Side-chain requirements of a minibinder against a DUF1257 protein

A single tyrosine, set in a helix among small, aliphatic and polar neighbours, is the only aromatic residue of the site considered here. The site belongs to a DUF1257 domain-containing protein from Oscillatoriaceae and combines a helical face with segments near both ends of the chain. The binder is a helical miniprotein of 76 residues. All structures and binding effects described below are computed rather than measured.

Target sequence: MSHFSTLRTKITDAEILKTSLRDLGISVKSDADVRGYNGQRVRSDLVAVLEGEYDLGWSRNSDGTYDLIADLWGVAKKHNQTELINAINQKYAVNKTLNEVRRPGLQNANVKLVVQ

Starting binder sequence: NELKKTVVSFLSQIELDEDVDKEEALEELGESFMRNYIALMKAQGEEEEDEEELEERLRRVLREAVEEVLRRRRRQ

Backbone model:
Amino acid sequence: MSHFSTLRTKITDAEILKTSLRDLGISVKSDADVRGYNGQRVRSDLVAVLEGEYDLGWSRNSDGTYDLIADLWGVAKKHNQTELINAINQKYAVNKTLNEVRRPGLQNANVKLVVQ
Amino acid sequence: NELKKTVVSFLSQIELDEDVDKEEALEELGESFMRNYIALMKAQGEEEEDEEELEERLRRVLREAVEEVLRRRRRQ
């Protein structure tokens, strides 16, 4: 019996997602198992390796969007699940926005992120 | 309220060349960021608003966020 939930997302770009996770200091693995309750594992296309015994995973759907796969109850034991997912979404949106700016139609702005 | 703080945080980190119309650039970047972020939040179980009400809120949030960032920069 599985404790894994699958939640639909609008994430479509795995490279932006990886960059976003790394920007948050989260280790990333591709094509790896997501750790769940009682040693359960589910394979996914991308894994955020979290502190503790639980991970977040993402797998690509046929329409190009990614589903989030995780034992969210288990993740919540060591993390504020809502804050973590919100932080990932915010960083993804930042990186996606900056990627769009580098396209030809937006190259007039000299955009630089000042970290800290 | 939470959305506005998020947009202000993003825009506050943007540094623009002196030759760029700062208000126009911040509005463009802020709108793009805000829409990318809201799309992700809606997909992850945020309650749906009436589309017209959402558009009005987004326009207000954007205007207020840009104004706040510009105000902060004038203090320097």

The binder's second helix supplies most of the starting interface. Its Phe33, Asn36 and Tyr37 lie along the target helix between Asn89 and Thr97, while its Leu40 sits among target Lys10, Ile11, Asn89 and Tyr92. Binder Ser32 and Gln44 hydrogen-bond to target Glu100 and Asn89, respectively, and Phe10 of the binder's first helix rests on target Val94 and Thr97. Each candidate combines three replacements in the binder and is compared with its parent, the best design at that point.

The first candidate carries Phe33→Met, Tyr37→Thr and Leu40→Gln, and in their presence predicted binding appears greatly diminished. Thr37 only grazes target Ala93, Gln40 retains target Tyr92 alone, and binder Gln44 loses its hydrogen bond. Removing two rings and making position 40 polar probably leaves too little nonpolar surface buried.

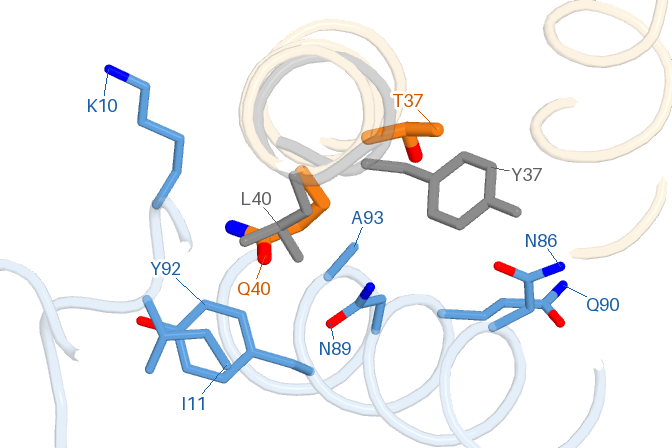
Leu40→Gln and Tyr37→Thr near target Asn89, Tyr92 and Ala93, with old side chains gray, new ones orange and target residues blue. In every panel, a dashed line is a polar contact in that particular model; the text counts only contacts that most of the models share.

By the model's reckoning, the Phe10→Ile, Leu16→Arg and Leu40→Asp variant is a much weaker binder than the parent. It cannot be placed reliably, so its contacts are unknown. A carboxylate is costly to bury where leucine meets target Ile11 and Tyr92, which may contribute.

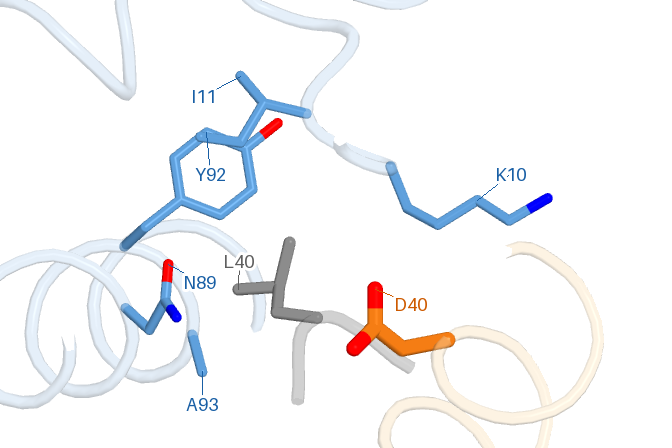
Leu40→Asp superimposed on the parent's pose, with target Lys10, Ile11 and Tyr92.

For the binder carrying Thr6→Tyr, Ile14→Val and Leu29→Asn, computed association is strongly disfavored relative to the parent. The original residues meet target Gln90, Val111 and Val101, respectively. Reduced nonpolar cover for the valines is a possible cause, but no dependable arrangement emerges to confirm it.

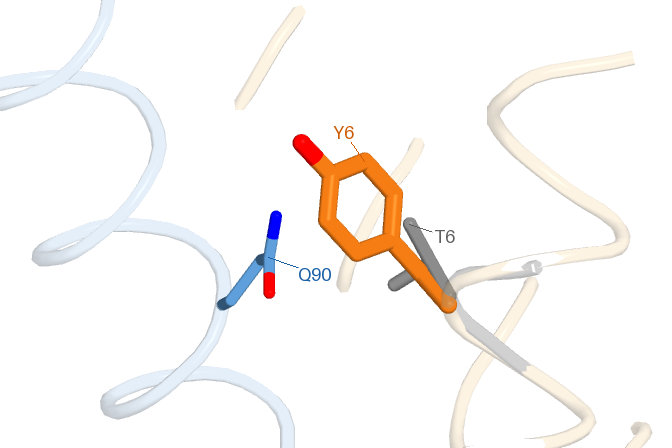
Thr6→Tyr overlaid on the parent's pose beside target Gln90.

With Ile14→Leu, Asn36→Gln and Ala43→Tyr, modelled binding appears essentially unaffected. Gln36 stays against target Ala93 and Lys96, Leu14 makes only glancing contact, and Tyr43 reaches target Arg8. Hydrogen bonds from binder positions 32, 36 and 44 disappear, suggesting that they are dispensable here or offset by the tyrosine's packing. The parent is retained.

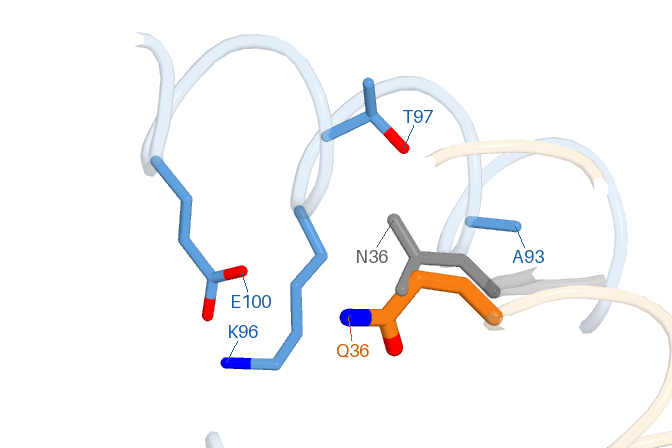
Asn36→Gln with target Ala93, Lys96, Thr97 and Glu100.

The Tyr37→Phe, Leu40→Asn and Ala43→Gln candidate is predicted to bind far more weakly than the parent. Phe37 preserves the tyrosine's packing, while Asn40 and Gln43 hydrogen-bond to the target backbone, the former at Lys10 and Ile11, the latter at Arg8. These bonds apparently fail to compensate as position 40 leaves target Tyr92 and binder Gln44 releases target Asn89.

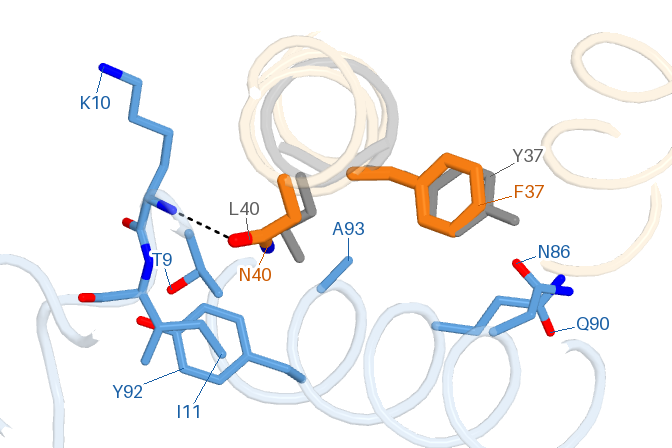
Leu40→Asn and Tyr37→Phe with target Lys10, Ile11, Gln90 and Tyr92.

For the candidate with Phe33→Met, Leu40→Trp and Ala43→Val, predicted association is heavily disfavored. Tryptophan may be too bulky for the leucine's place between target Ile11 and Tyr92, although the complex is too uncertain to show this.

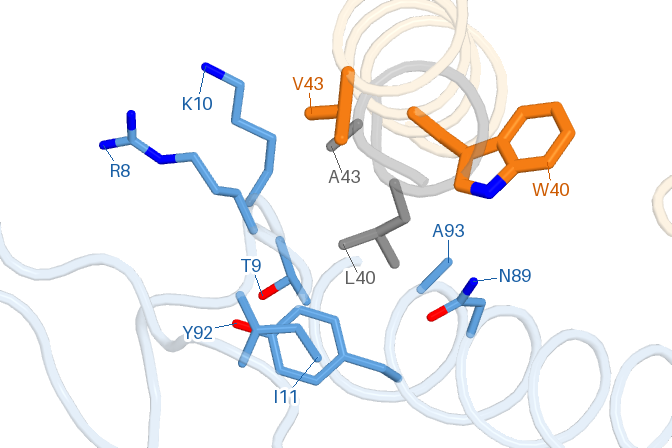
Leu40→Trp and Ala43→Val laid onto the parent's pose, with target Thr9, Lys10, Ile11 and Tyr92.

In the presence of Asp17→Leu, Tyr37→Phe and Gln44→Ser, computed binding falls sharply. Leu17 settles against target Asn110 and Phe37 keeps the ring's partners, but Ser44 loses the hydrogen bond to target Asn89. The shorter reach of serine or the missing tyrosine hydroxyl could matter, though the contacts hardly explain so large a decline.

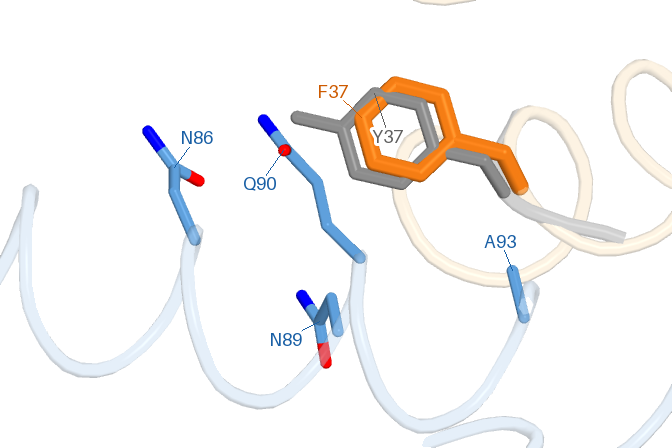
Tyr37→Phe with target Asn86, Asn89, Gln90 and Ala93.

The model makes the Glu15→Tyr, Glu28→Met and Leu40→Phe variant a weaker binder than the parent. Tyr15 and Met28 pack against target Val114 and Leu106, respectively, and Phe40 adds target Ala93 and Lys96 to the leucine's partners. However, binder Tyr37 loses target Ala93 and binder Gln44 its hydrogen bond, so the larger ring may gain at its neighbours' expense.

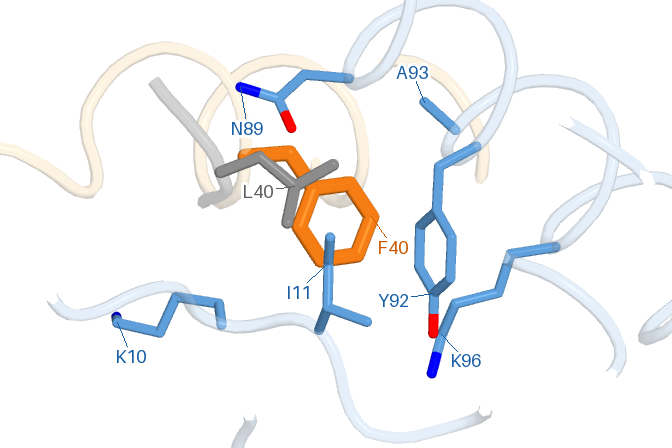
Leu40→Phe among target Ile11, Asn89, Tyr92, Ala93 and Lys96.

When the binder carries Glu15→Trp, Glu28→Ala and Phe33→Gln, modelled association is far less favorable than the parent's. Trp15 reaches target Val114, Ala28 makes no lasting contact, and binder Tyr37 slips off target Ala93. Gln33 keeps the phenylalanine's partners, but an amide is presumably a poor match for nonpolar target Ala93 and Val94.

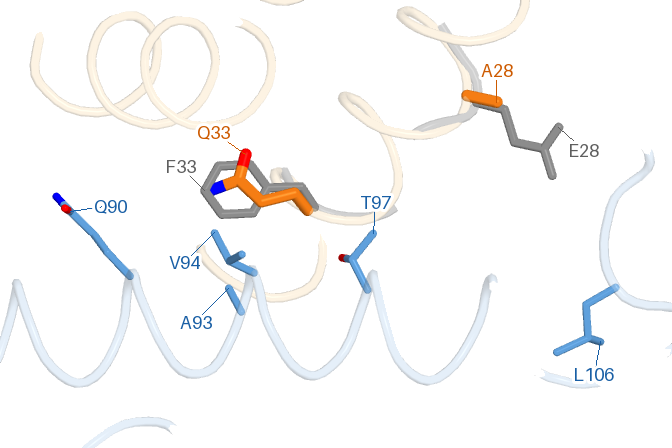
Phe33→Gln and Glu28→Ala with target Ala93, Val94, Thr97 and Leu106.

With Leu29→Trp, Phe33→Ile and Ala39→Gln, predicted binding appears severely diminished. No trustworthy binding mode is found. Added bulk near target Val101 and a β-branched residue over target Ala93 and Val94 might both disturb the seating of the binder's second helix.

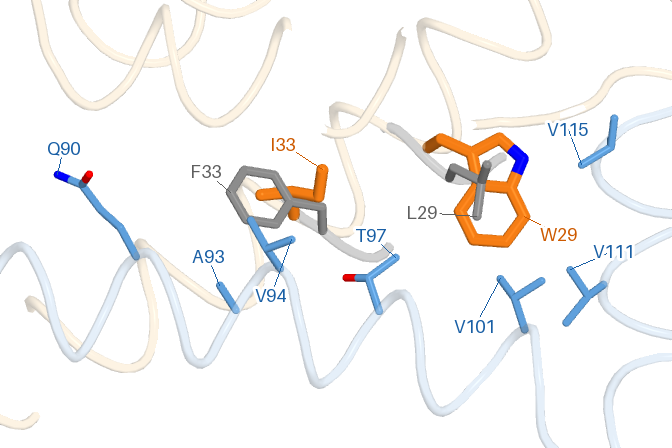
Phe33→Ile and Leu29→Trp with target Ala93, Val94, Thr97 and Val101.

By the model's estimate, the Gln13→Leu, Leu40→Met and Ala43→Val candidate binds much more weakly than the parent. Leu13 lies against target Leu113 and Val114, and binder Asp17 gains a hydrogen bond to target Asn110. Yet Met40 loses target Tyr92 and binder Gln44 its bond to target Asn89, suggesting that position 40 depends on shape as well as hydrophobicity.

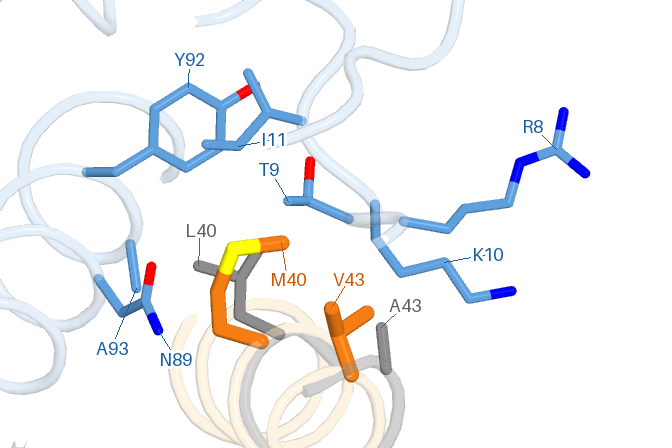
Leu40→Met and Ala43→Val with target Arg8, Thr9, Ile11 and Tyr92.

For the binder carrying Thr6→Ile, Gln13→Arg and Ala39→Pro, predicted association is favored over the parent. Ile6 still meets target Gln90. Arg13 packs against target Leu113 and forms a main-chain hydrogen bond with target Val114, and Pro39 rests on target Lys10, where both predecessors merely brush the surface. These firmer edges may outweigh the lost contacts of binder Ser32, Phe33 and Ala43 with target Glu100, Thr97 and Thr9, respectively. All three replacements are carried forward.

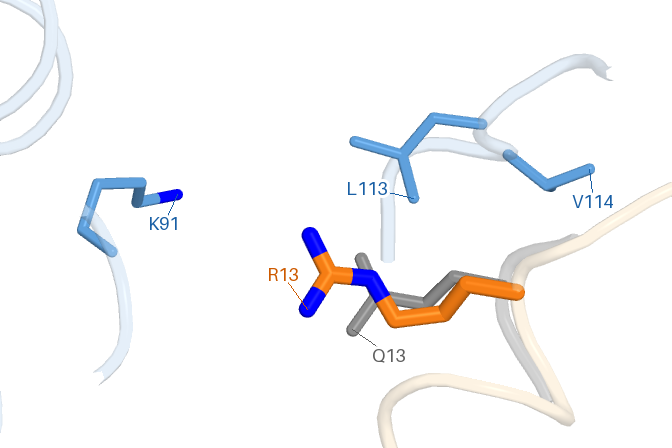
Gln13→Arg with target Lys91, Leu113 and Val114.

In the presence of Glu28→Tyr, Ile38→Val and Arg75→Ala, computed binding appears enhanced. In the parent, Glu28 forms a salt bridge with target Arg103 and contacts target Leu106, whereas Tyr28 only skims target Val101. Binder positions 38 and 75 have no persistent target partner before or after, so the contacts leave the gain unexplained. This candidate becomes the parent.

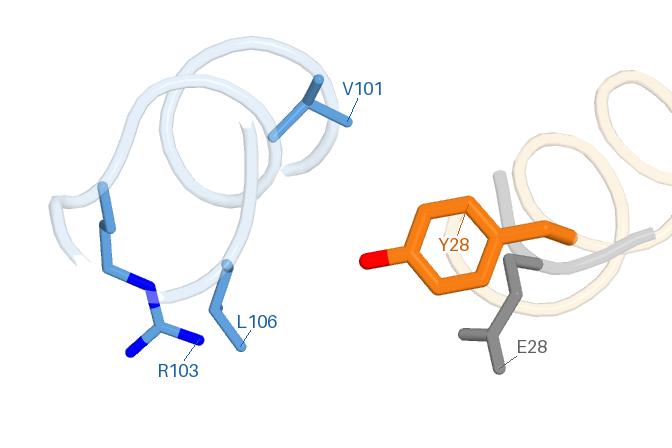
Glu28→Tyr with target Val101, Arg103 and Leu106.

The Arg13→Tyr, Phe33→Trp and Asn36→Leu variant is modelled as a far weaker binder than the parent. Tyr13 engages target Val114, which Arg13 touches only lightly in this parent, and Trp33 extends to target Gln90. Leu36, however, cannot make the asparagine's hydrogen bonds to target Thr97 and Glu100, and binder Phe10 and Tyr37 lose some packing, perhaps through crowding by the indole.

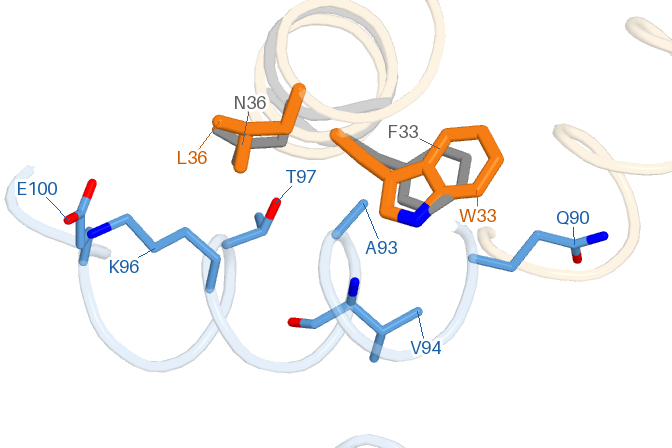
Asn36→Leu and Phe33→Trp with target Gln90, Ala93, Thr97 and Glu100.

For the candidate bearing Phe33→Met, Leu40→Pro and Gln44→Asp, computed association is strongly disfavored. Met33 loses target Val94, Pro40 abandons all the leucine's partners, and Asp44 gives up target Ile85, Asn86 and Asn89. This end of the binder helix seems to disengage, possibly distorted by consecutive prolines at 39 and 40.

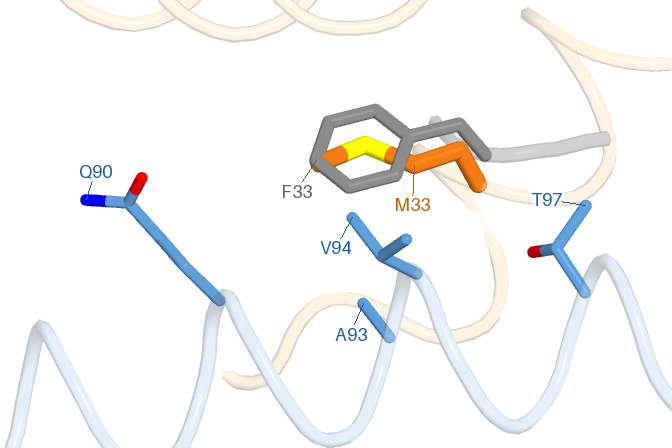
Phe33→Met with target Gln90, Ala93, Val94 and Thr97.

With Phe10→Leu, Phe33→Pro and Leu40→Phe, predicted binding appears greatly reduced. The binder's position is unresolved. Both rings that cover target Val94 in the parent are gone, and proline, lacking an amide hydrogen, may also disrupt the helix at position 33.

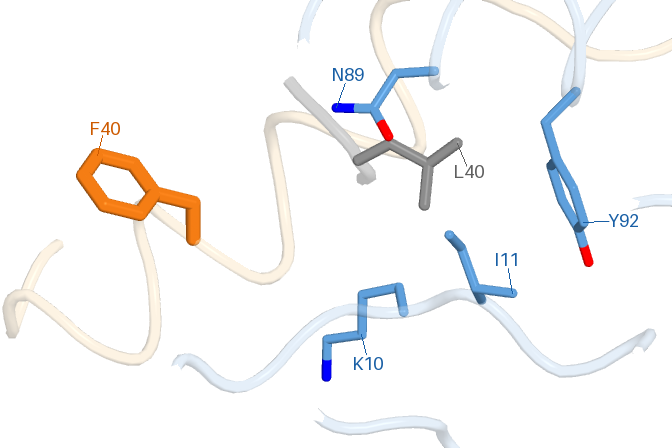
Leu40→Phe superimposed on the parent's pose, with target Lys10, Ile11, Asn89 and Tyr92.

By the model's reckoning, the Phe10→Met, Phe33→Tyr and Leu40→Tyr candidate binds much more weakly than the parent. Its contacts cannot be assigned with confidence. The new hydroxyls would plausibly add bulk and polarity near target Val94 and Ile11, where the parent presents only hydrocarbon.

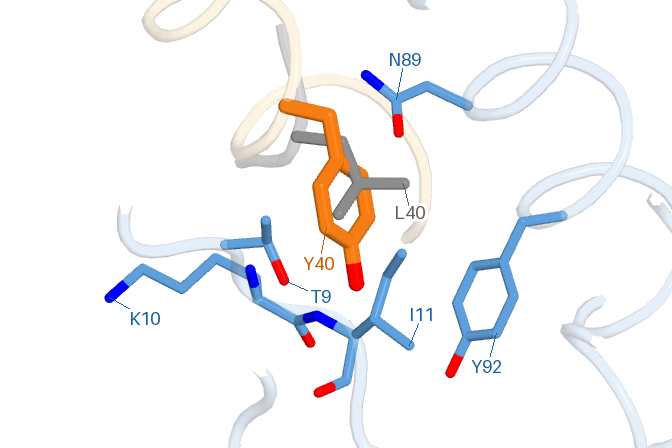
Leu40→Tyr with target Lys10, Ile11, Asn89 and Tyr92.

For the binder carrying Glu31→Arg, Asn36→Ser and Pro39→Ala, modelled association is far less favorable than the parent's. Arg31 finds no stable partner, Ser36 keeps only target Ala93, and Ala39 scarcely reaches target Lys10. The lost packing and hydrogen bonds probably outweigh gains elsewhere, including a salt bridge between binder Glu15 and target Lys112.

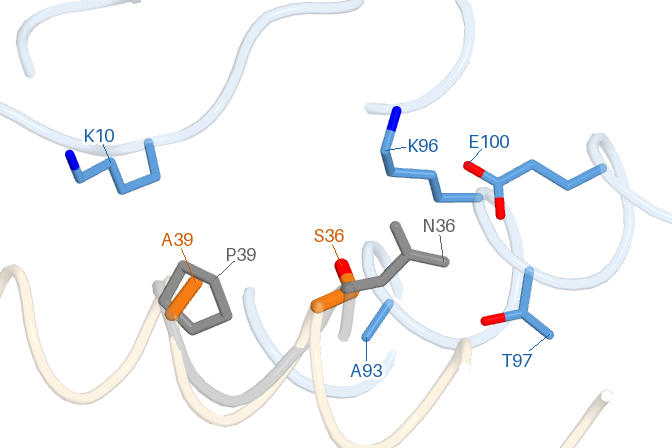
Asn36→Ser and Pro39→Ala with target Lys10, Ala93, Thr97 and Glu100.

The best design overall therefore combines Thr6→Ile, Gln13→Arg and Ala39→Pro with Glu28→Tyr, Ile38→Val and Arg75→Ala. It is predicted to bind far better than the starting design, and its interface is modelled with confidence.

Final binder sequence: NELKKIVVSFLSRIELDEDVDKEEALEYLGESFMRNYVPLMKAQGEEEEDEEELEERLRRVLREAVEEVLRRRRAQ

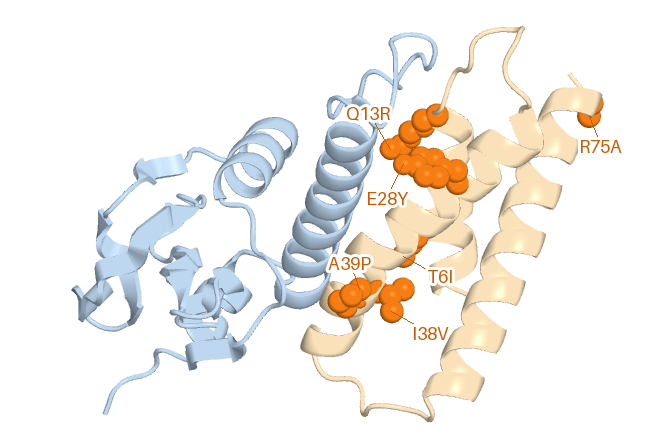
The final complex, with the target pale blue, the binder pale orange and side chains that differ from the start as orange spheres.

The predictions favor a closely fitted nonpolar core, although no replacement is tested alone and each preference is an inference. Binder position 40 is best served by leucine, set among target Lys10, Ile11, Asn89 and Tyr92; every candidate with a polar, charged, aromatic, methionine or proline residue there fares worse. Phenylalanine is favored at binder positions 10 and 33, over target Val94, and tyrosine at position 37, against target Asn89, Gln90 and Ala93.

Around this core, the predictions favor amides: binder Asn36 for target Thr97 and Glu100, with glutamine tolerated in one combination, and binder Gln44 for target Asn86 and Asn89. Gains accompany changes outside the core, including binder Ile6 on target Gln90 and binder Pro39 on target Lys10. The changes to avoid, on these predictions, are shortening the amides, resizing the core side chains or making them polar, and accepting extra peripheral contacts at the cost of the fit along the target helix.